# Designing a nanobody against nuclear transport factor 2B-like

A lone arginine stands out at this site on nuclear transport factor 2B-like from Rhodamnia argentea: it is the only basic residue on a surface of acidic, small polar and hydrophobic side chains. Nothing here is measured in the laboratory; the structures are predicted, and each effect is judged from the modelled interface.

Target: MTTIDGEIMDVHAVAKQFVENFYRTFDANIVDLANLYEEDALLILDGRRIQGKEGILAELTSLPFEQCEHHIATISCLRLGWLLVCVHGDIRLDGKEDALPFTQTFSLTPAPQGSFYIAVDVFLMNDHW

Starting nanobody: QVQLVESGGGLVQAGGSLRLSCAASGFTVSSYSMRWYRQAPGKEREWVAAIDRKGGLTYYADSVKGRFTISRDNAKNTVYLQMNSLKPEDTAVYYCNVQEYLRFLLRIDYWGQGTQVTVSA

Numbering is sequential along each chain, not by an antibody scheme. Mutations are always in the binder, and each candidate is compared with the baseline, the best design so far.

1. Together, p.Arg35Tyr, p.Lys54Asn and p.Leu105Ile are strongly disfavored by the calculation. In the baseline, Arg35 (CDR1) and Lys54 (CDR2) form salt bridges with target Glu59 and Glu66, while Leu105 (CDR3) rests against target Leu45, Asp46, Phe123 and Met125. The candidate has no reliable pose. Losing positive charge opposite the glutamates is a plausible cause, but the mutations cannot be separated.

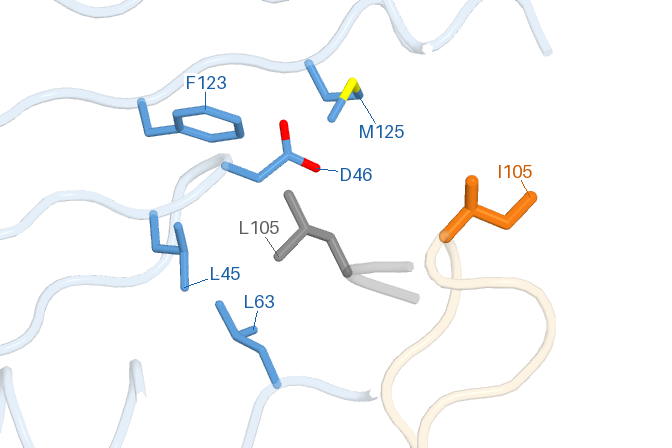
Mutation p.Leu105Ile, overlaid on the baseline pose near target Leu45, Phe123 and Met125, with the old side chain gray, the new one orange and target residues blue. Only one of the repeated predictions is pictured each time, with dashes for its possible hydrogen bonds; the discussion ignores those that don't recur across predictions.

2. On its own, p.Tyr59Glu is predicted to be severely damaging. This CDR2 tyrosine lies against the target helix at Glu54, Leu57 and Ala58, and without it the binder cannot be placed with confidence. Glutamate probably gives up aromatic packing while bringing negative charge toward target Glu54.

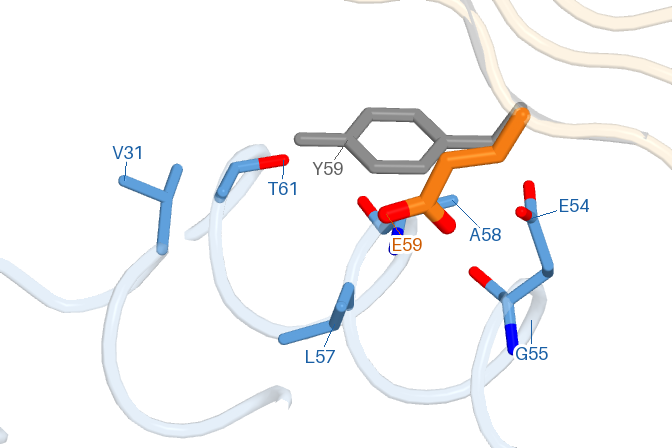
Mutation p.Tyr59Glu, overlaid on the baseline pose beside target Glu54, Leu57 and Ala58.

3. With p.Lys54Tyr and p.Phe104Trp, the modelled interface deteriorates sharply, leaving no dependable pose. Binder Lys54 can no longer supply its salt bridge to target Glu66. Phe104 of CDR3 normally occupies a hydrophobic patch formed by target Leu63, Pro64, Phe65, Leu93, Leu100 and Met125, where tryptophan may be too bulky. Either change could be responsible.

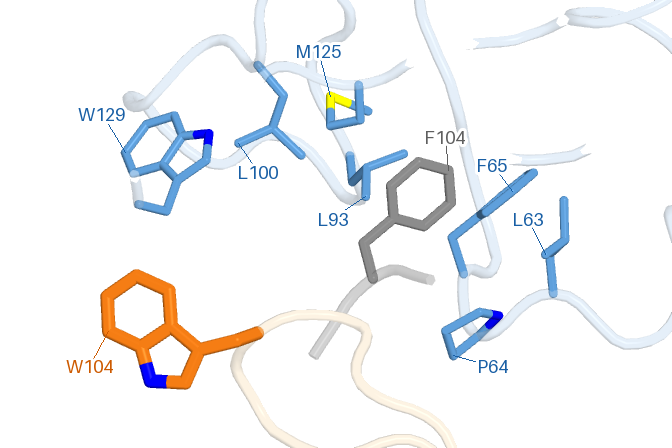
Mutation p.Phe104Trp, overlaid on the baseline pose among target Leu63, Phe65, Leu93 and Met125.

4. The CDR3 mutation p.Arg107Tyr is predicted to stabilize the complex. Binder Arg107 forms a salt bridge with target Glu59 but presses against the like charge of target Arg48. Tyrosine keeps the packing against Arg48 and adds a hydrogen bond to it. Relief of repulsion apparently outweighs losing both the salt bridge and the hydrogen bond from binder Arg35 to the backbone of target Ala58. This becomes the baseline.

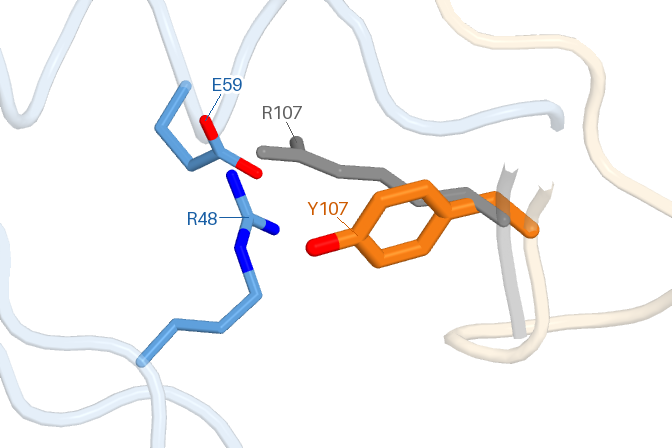
Mutation p.Arg107Tyr beside target Arg48 and Glu59.

5. The candidate carrying p.Tyr59Leu and p.Tyr101Phe is predicted to bind more weakly. Binder Leu59 still meets target Leu57 and Ala58 but no longer reaches Glu54. In CDR3, Phe101 retains the tyrosine's contacts with target Leu63 and Pro64. The reduced coverage at position 59 may matter, despite extra packing elsewhere on the helix, though the missing hydroxyl at 101 could contribute.

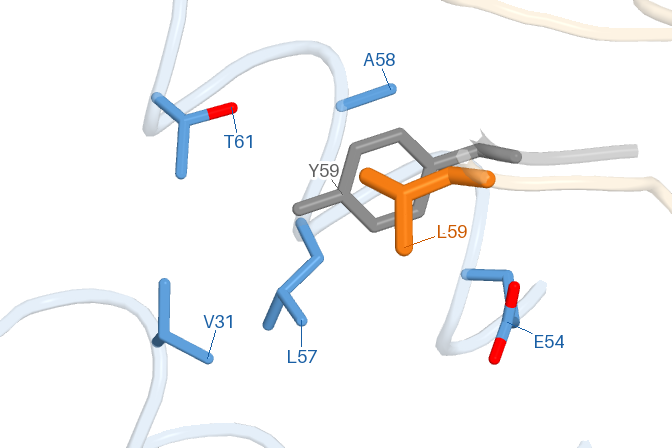
Mutation p.Tyr59Leu against target Glu54, Leu57 and Ala58.

6. Combining p.Ser33Asp, p.Leu57Ile and p.Gln99Arg is predicted to destabilize the complex greatly. In the baseline, Ser33 (CDR1) touches target Ser62, Leu57 (CDR2) touches target Val31, and Gln99 (CDR3) only grazes target Arg48 and Glu59. No trustworthy pose emerges. Aspartate may be unwelcome near this acidic helix, but no mutation is isolated.

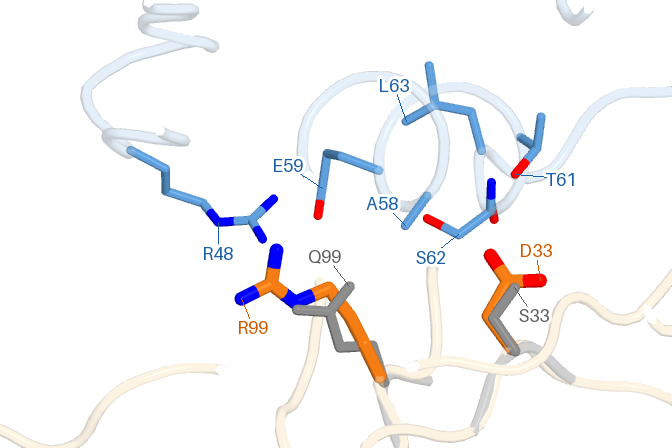
Mutations p.Ser33Asp and p.Gln99Arg, overlaid on the baseline pose near target Arg48, Glu59 and Ser62.

7. The set p.Ser33Arg, p.Phe104Gly and p.Tyr107Lys is heavily disfavored by the calculation, and its placement is uncertain. Arginine puts a large side chain where a small one meets target Ser62, glycine removes the ring from the hydrophobic patch, and lysine restores positive charge at the position facing target Arg48. Each is a credible liability.

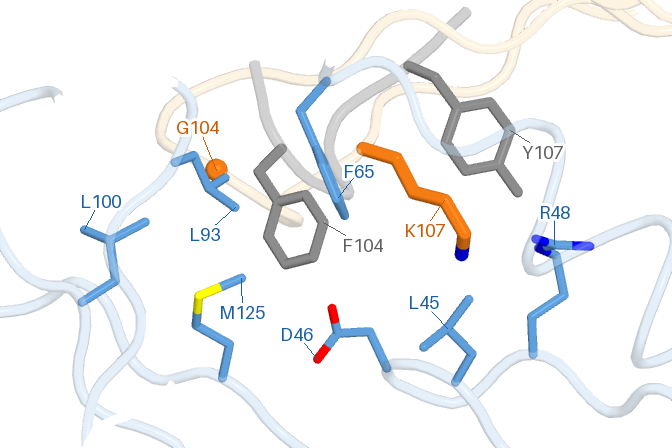
Mutations p.Phe104Gly and p.Tyr107Lys with target Arg48, Phe65, Leu93 and Met125.

8. With p.Gly55Gln and p.Gln99Arg, the modelled interface improves. Binder position 55, in CDR2, makes no lasting target contact before or after. Arg99 turns a marginal contact into a salt bridge with target Glu59, despite lying near target Arg48, and binder Tyr101 gains a hydrogen bond to target Ser62. The salt bridge is the likelier explanation, which suggests that the other mutations account for candidate 6. Both changes enter the baseline.

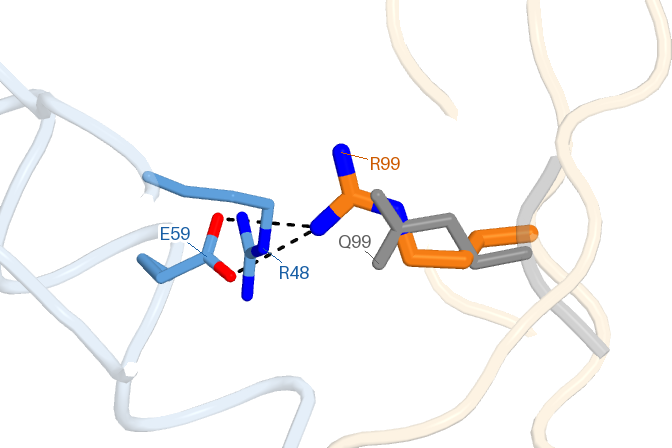
Mutation p.Gln99Arg with target Arg48 and Glu59.

9. Introducing p.Asp52Gly, p.Lys54Arg and p.Phe104Pro is predicted to be damaging. In CDR2, position 52 loses its faint contact with target Thr61, and Arg54 merely brushes target Glu66, whereas lysine hydrogen-bonds to the backbone of target Phe65. Binder Pro104 keeps target Leu93 and Met125 but leaves much of the hydrophobic patch uncovered. New CDR3 contacts with target Asp127 and His128 apparently do not compensate.

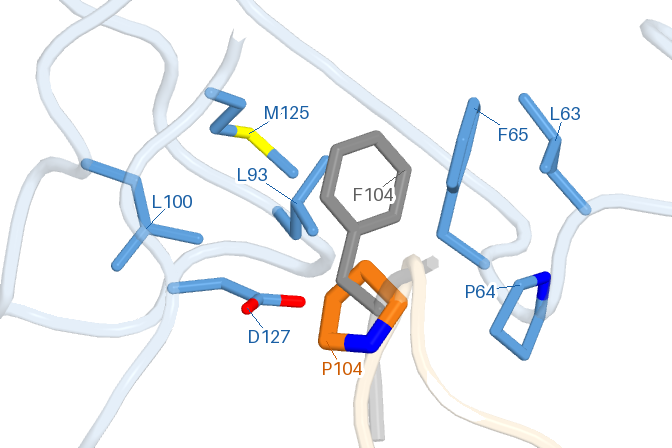
Mutation p.Phe104Pro with target Phe65, Leu93, Met125 and Asp127.

10. For p.Arg35His with p.Tyr101Asn, the prediction is weaker binding. Both original residues hydrogen-bond to target Ser62 in this baseline. His35 scarcely reaches it, while Asn101 keeps only target Pro64, losing Ser62 and Leu63. The shorter side chains seem to cover this region less well, even though binder Ser33 and Tyr37 gain hydrogen bonds to target Ser62 and Arg48, respectively.

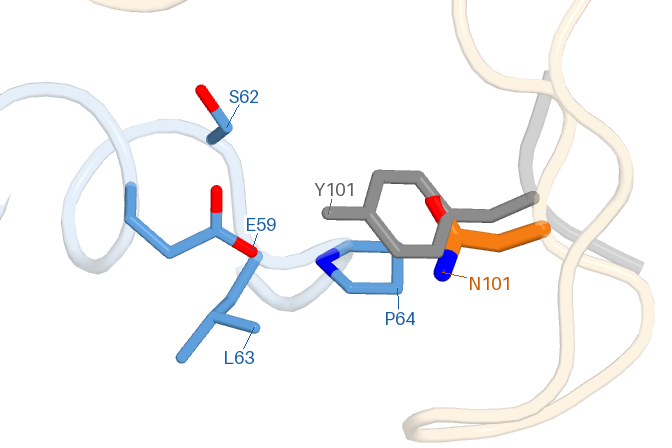
Mutation p.Tyr101Asn near target Ser62, Leu63 and Pro64.

11. The combination of p.Asp52Ile, p.Leu102Thr and p.Ile108Thr is predicted to be advantageous. Binder Asp52 hardly meets target Thr61, whereas isoleucine nestles against both Ala58 and Thr61. CDR3 positions 102 and 108 have no persistent target contact in either form. Nonpolar packing on the helix is a reasonable, unproven explanation; it comes at the cost of hydrogen bonds from binder Arg53 to the target backbone and from binder Tyr101 to target Ser62. All three mutations are carried forward.

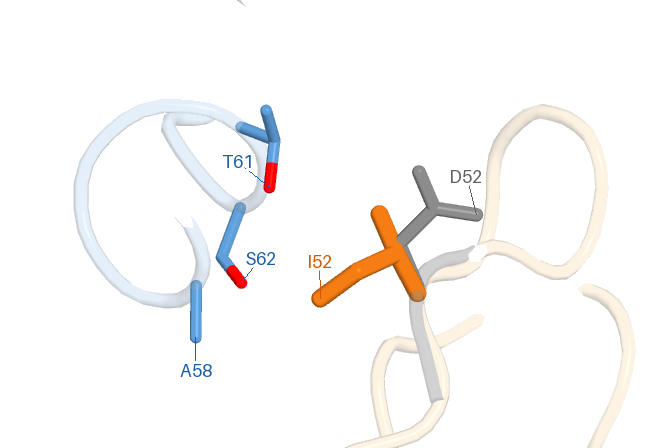
Mutation p.Asp52Ile beside target Ala58, Thr61 and Ser62.

12. The CDR3 mutation p.Arg103Gly is predicted to be tolerated, with essentially no change. Both residues only skim target Pro64, so the arginine side chain probably contributes little. Binder Phe104 gains contact with target Ile91 without evident benefit, and the baseline keeps Arg103.

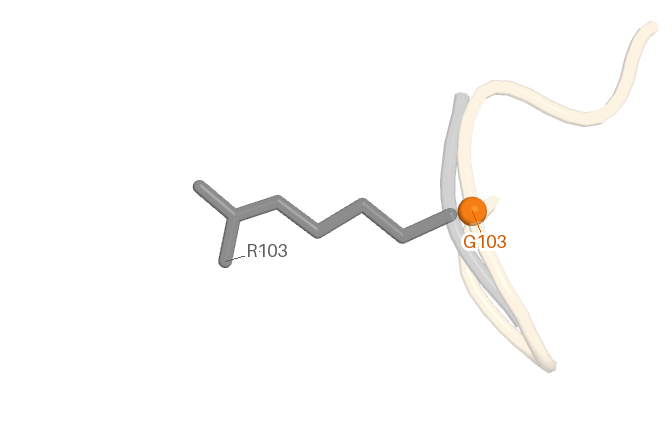
Mutation p.Arg103Gly, with no target residue close enough to be drawn.

13. The pair p.Ile52Leu and p.Arg53Met is predicted to bind much more weakly. Binder Leu52 retains target Thr61 but loses Ala58. Next to it in CDR2, Met53 gives up arginine's salt bridge to target Glu66 and finds no stable partner. Both shape and charge may matter, and contacts gained by binder Tyr59, Tyr101 and Leu105 do not offset the losses.

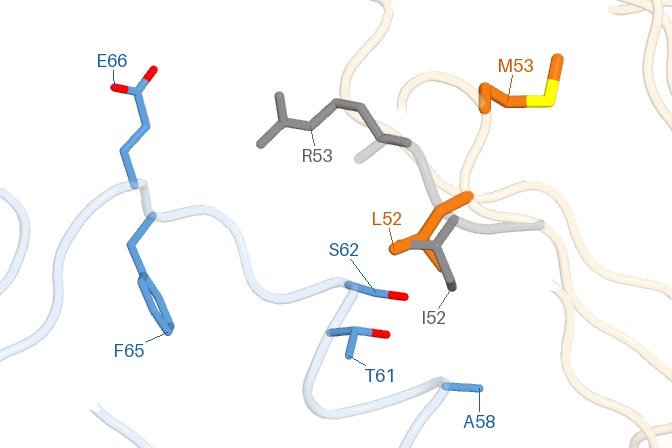
Mutations p.Ile52Leu and p.Arg53Met near target Ala58, Thr61 and Glu66.

14. Under p.Arg53Gly, p.Lys54Trp and p.Tyr59Asp, the modelled interface deteriorates drastically, with no credible pose. The binder loses the basic pair that engages target Glu66, and an acid again replaces the tyrosine facing target Glu54. This agrees with candidates 2 and 13 without apportioning the effect.

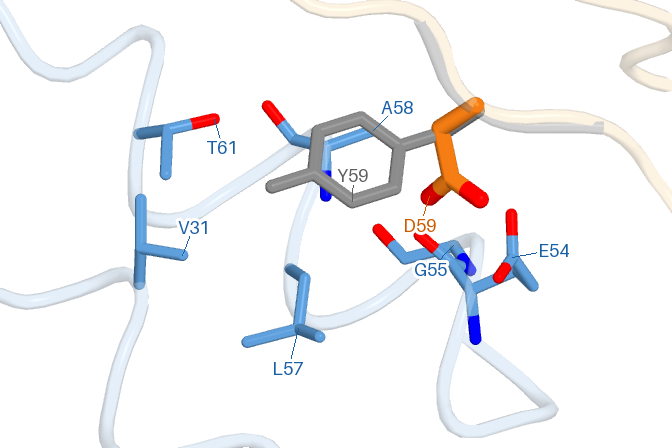
Mutation p.Tyr59Asp, overlaid on the baseline pose beside target Glu54, Leu57 and Ala58.

15. Pairing p.Ser33Ala with p.Tyr101Met is predicted to be very damaging. Alanine cannot make the side-chain hydrogen bond that binder Ser33 offers target Ser62, and flexible methionine replaces the ring lying against target Pro64. The pose becomes unreliable, a larger effect than these modest contacts readily explain.

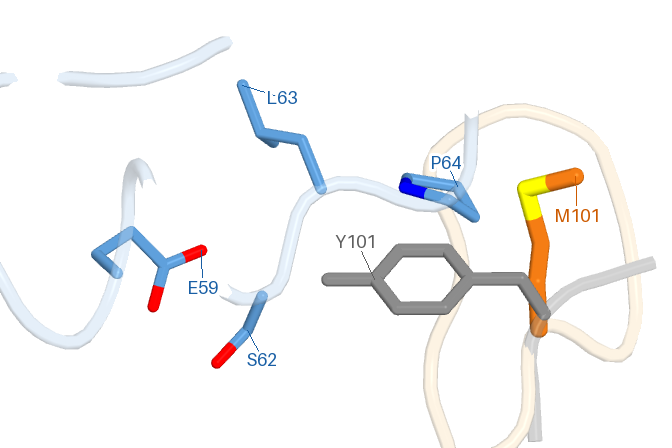
Mutation p.Tyr101Met near target Ser62, Leu63 and Pro64.

16. Finally, p.Ile52Gln, p.Tyr59Ile and p.Phe104Asn are predicted to destabilize the complex severely, and no convincing pose is found. Polar amides replace the binder side chains that cover target Ala58, Thr61 and the hydrophobic patch, while position 59 loses its ring. Poorer packing at any of these places could be the cause.

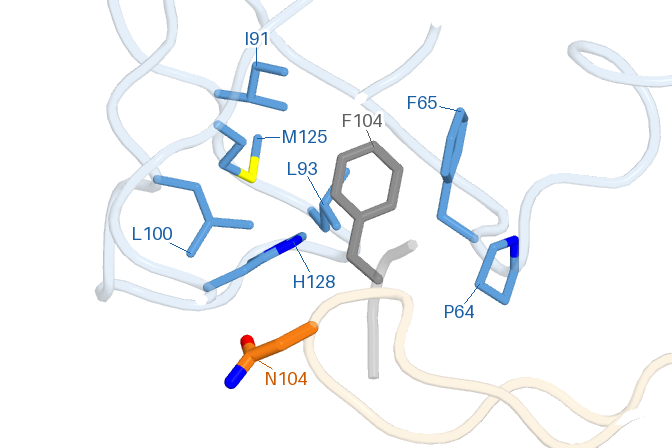
Mutation p.Phe104Asn, overlaid on the baseline pose among target Phe65, Leu93, Leu100 and Met125.

The best design is candidate 11, which carries p.Asp52Ile, p.Gly55Gln, p.Gln99Arg, p.Leu102Thr, p.Arg107Tyr and p.Ile108Thr. Its interface is confidently modelled, and the calculation strongly favors it over the starting nanobody.

Final nanobody: QVQLVESGGGLVQAGGSLRLSCAASGFTVSSYSMRWYRQAPGKEREWVAAIIRKQGLTYYADSVKGRFTISRDNAKNTVYLQMNSLKPEDTAVYYCNVREYTRFLLYTDYWGQGTQVTVSA

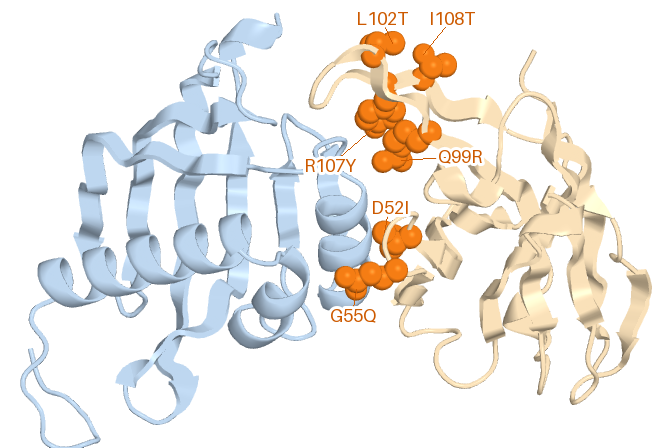
The final complex, with the target pale blue, the binder pale orange and side chains that differ from the start as orange spheres.

What does this target want? The predictions favor hydrophobic cover from CDR3, with binder Phe104 on the patch around target Phe65, Leu93 and Met125, Leu105 against target Leu45 and Phe123, and Tyr101 on target Pro64. Along the target helix they favor binder Ile52 and Tyr59 for packing, with Ser33 and Arg35 hydrogen-bonding to target Ser62. They also favor basic binder residues opposite the glutamates: Arg53 and Lys54 at target Glu66, Arg99 at target Glu59, and framework Lys65 at target Glu54, which framework Trp47 and Tyr60 also contact. Directly against target Arg48, a neutral, hydrogen-bonding tyrosine at binder position 107 is preferred.

The calculation argues against an acid at binder position 59, positive charge at 107, removing the CDR2 basic pair, or replacing Phe104, while the side chain at 103 appears dispensable. Only the conclusions for positions 59, 103 and 107 rest on single mutations; the others are inferred from combinations and modelled contacts.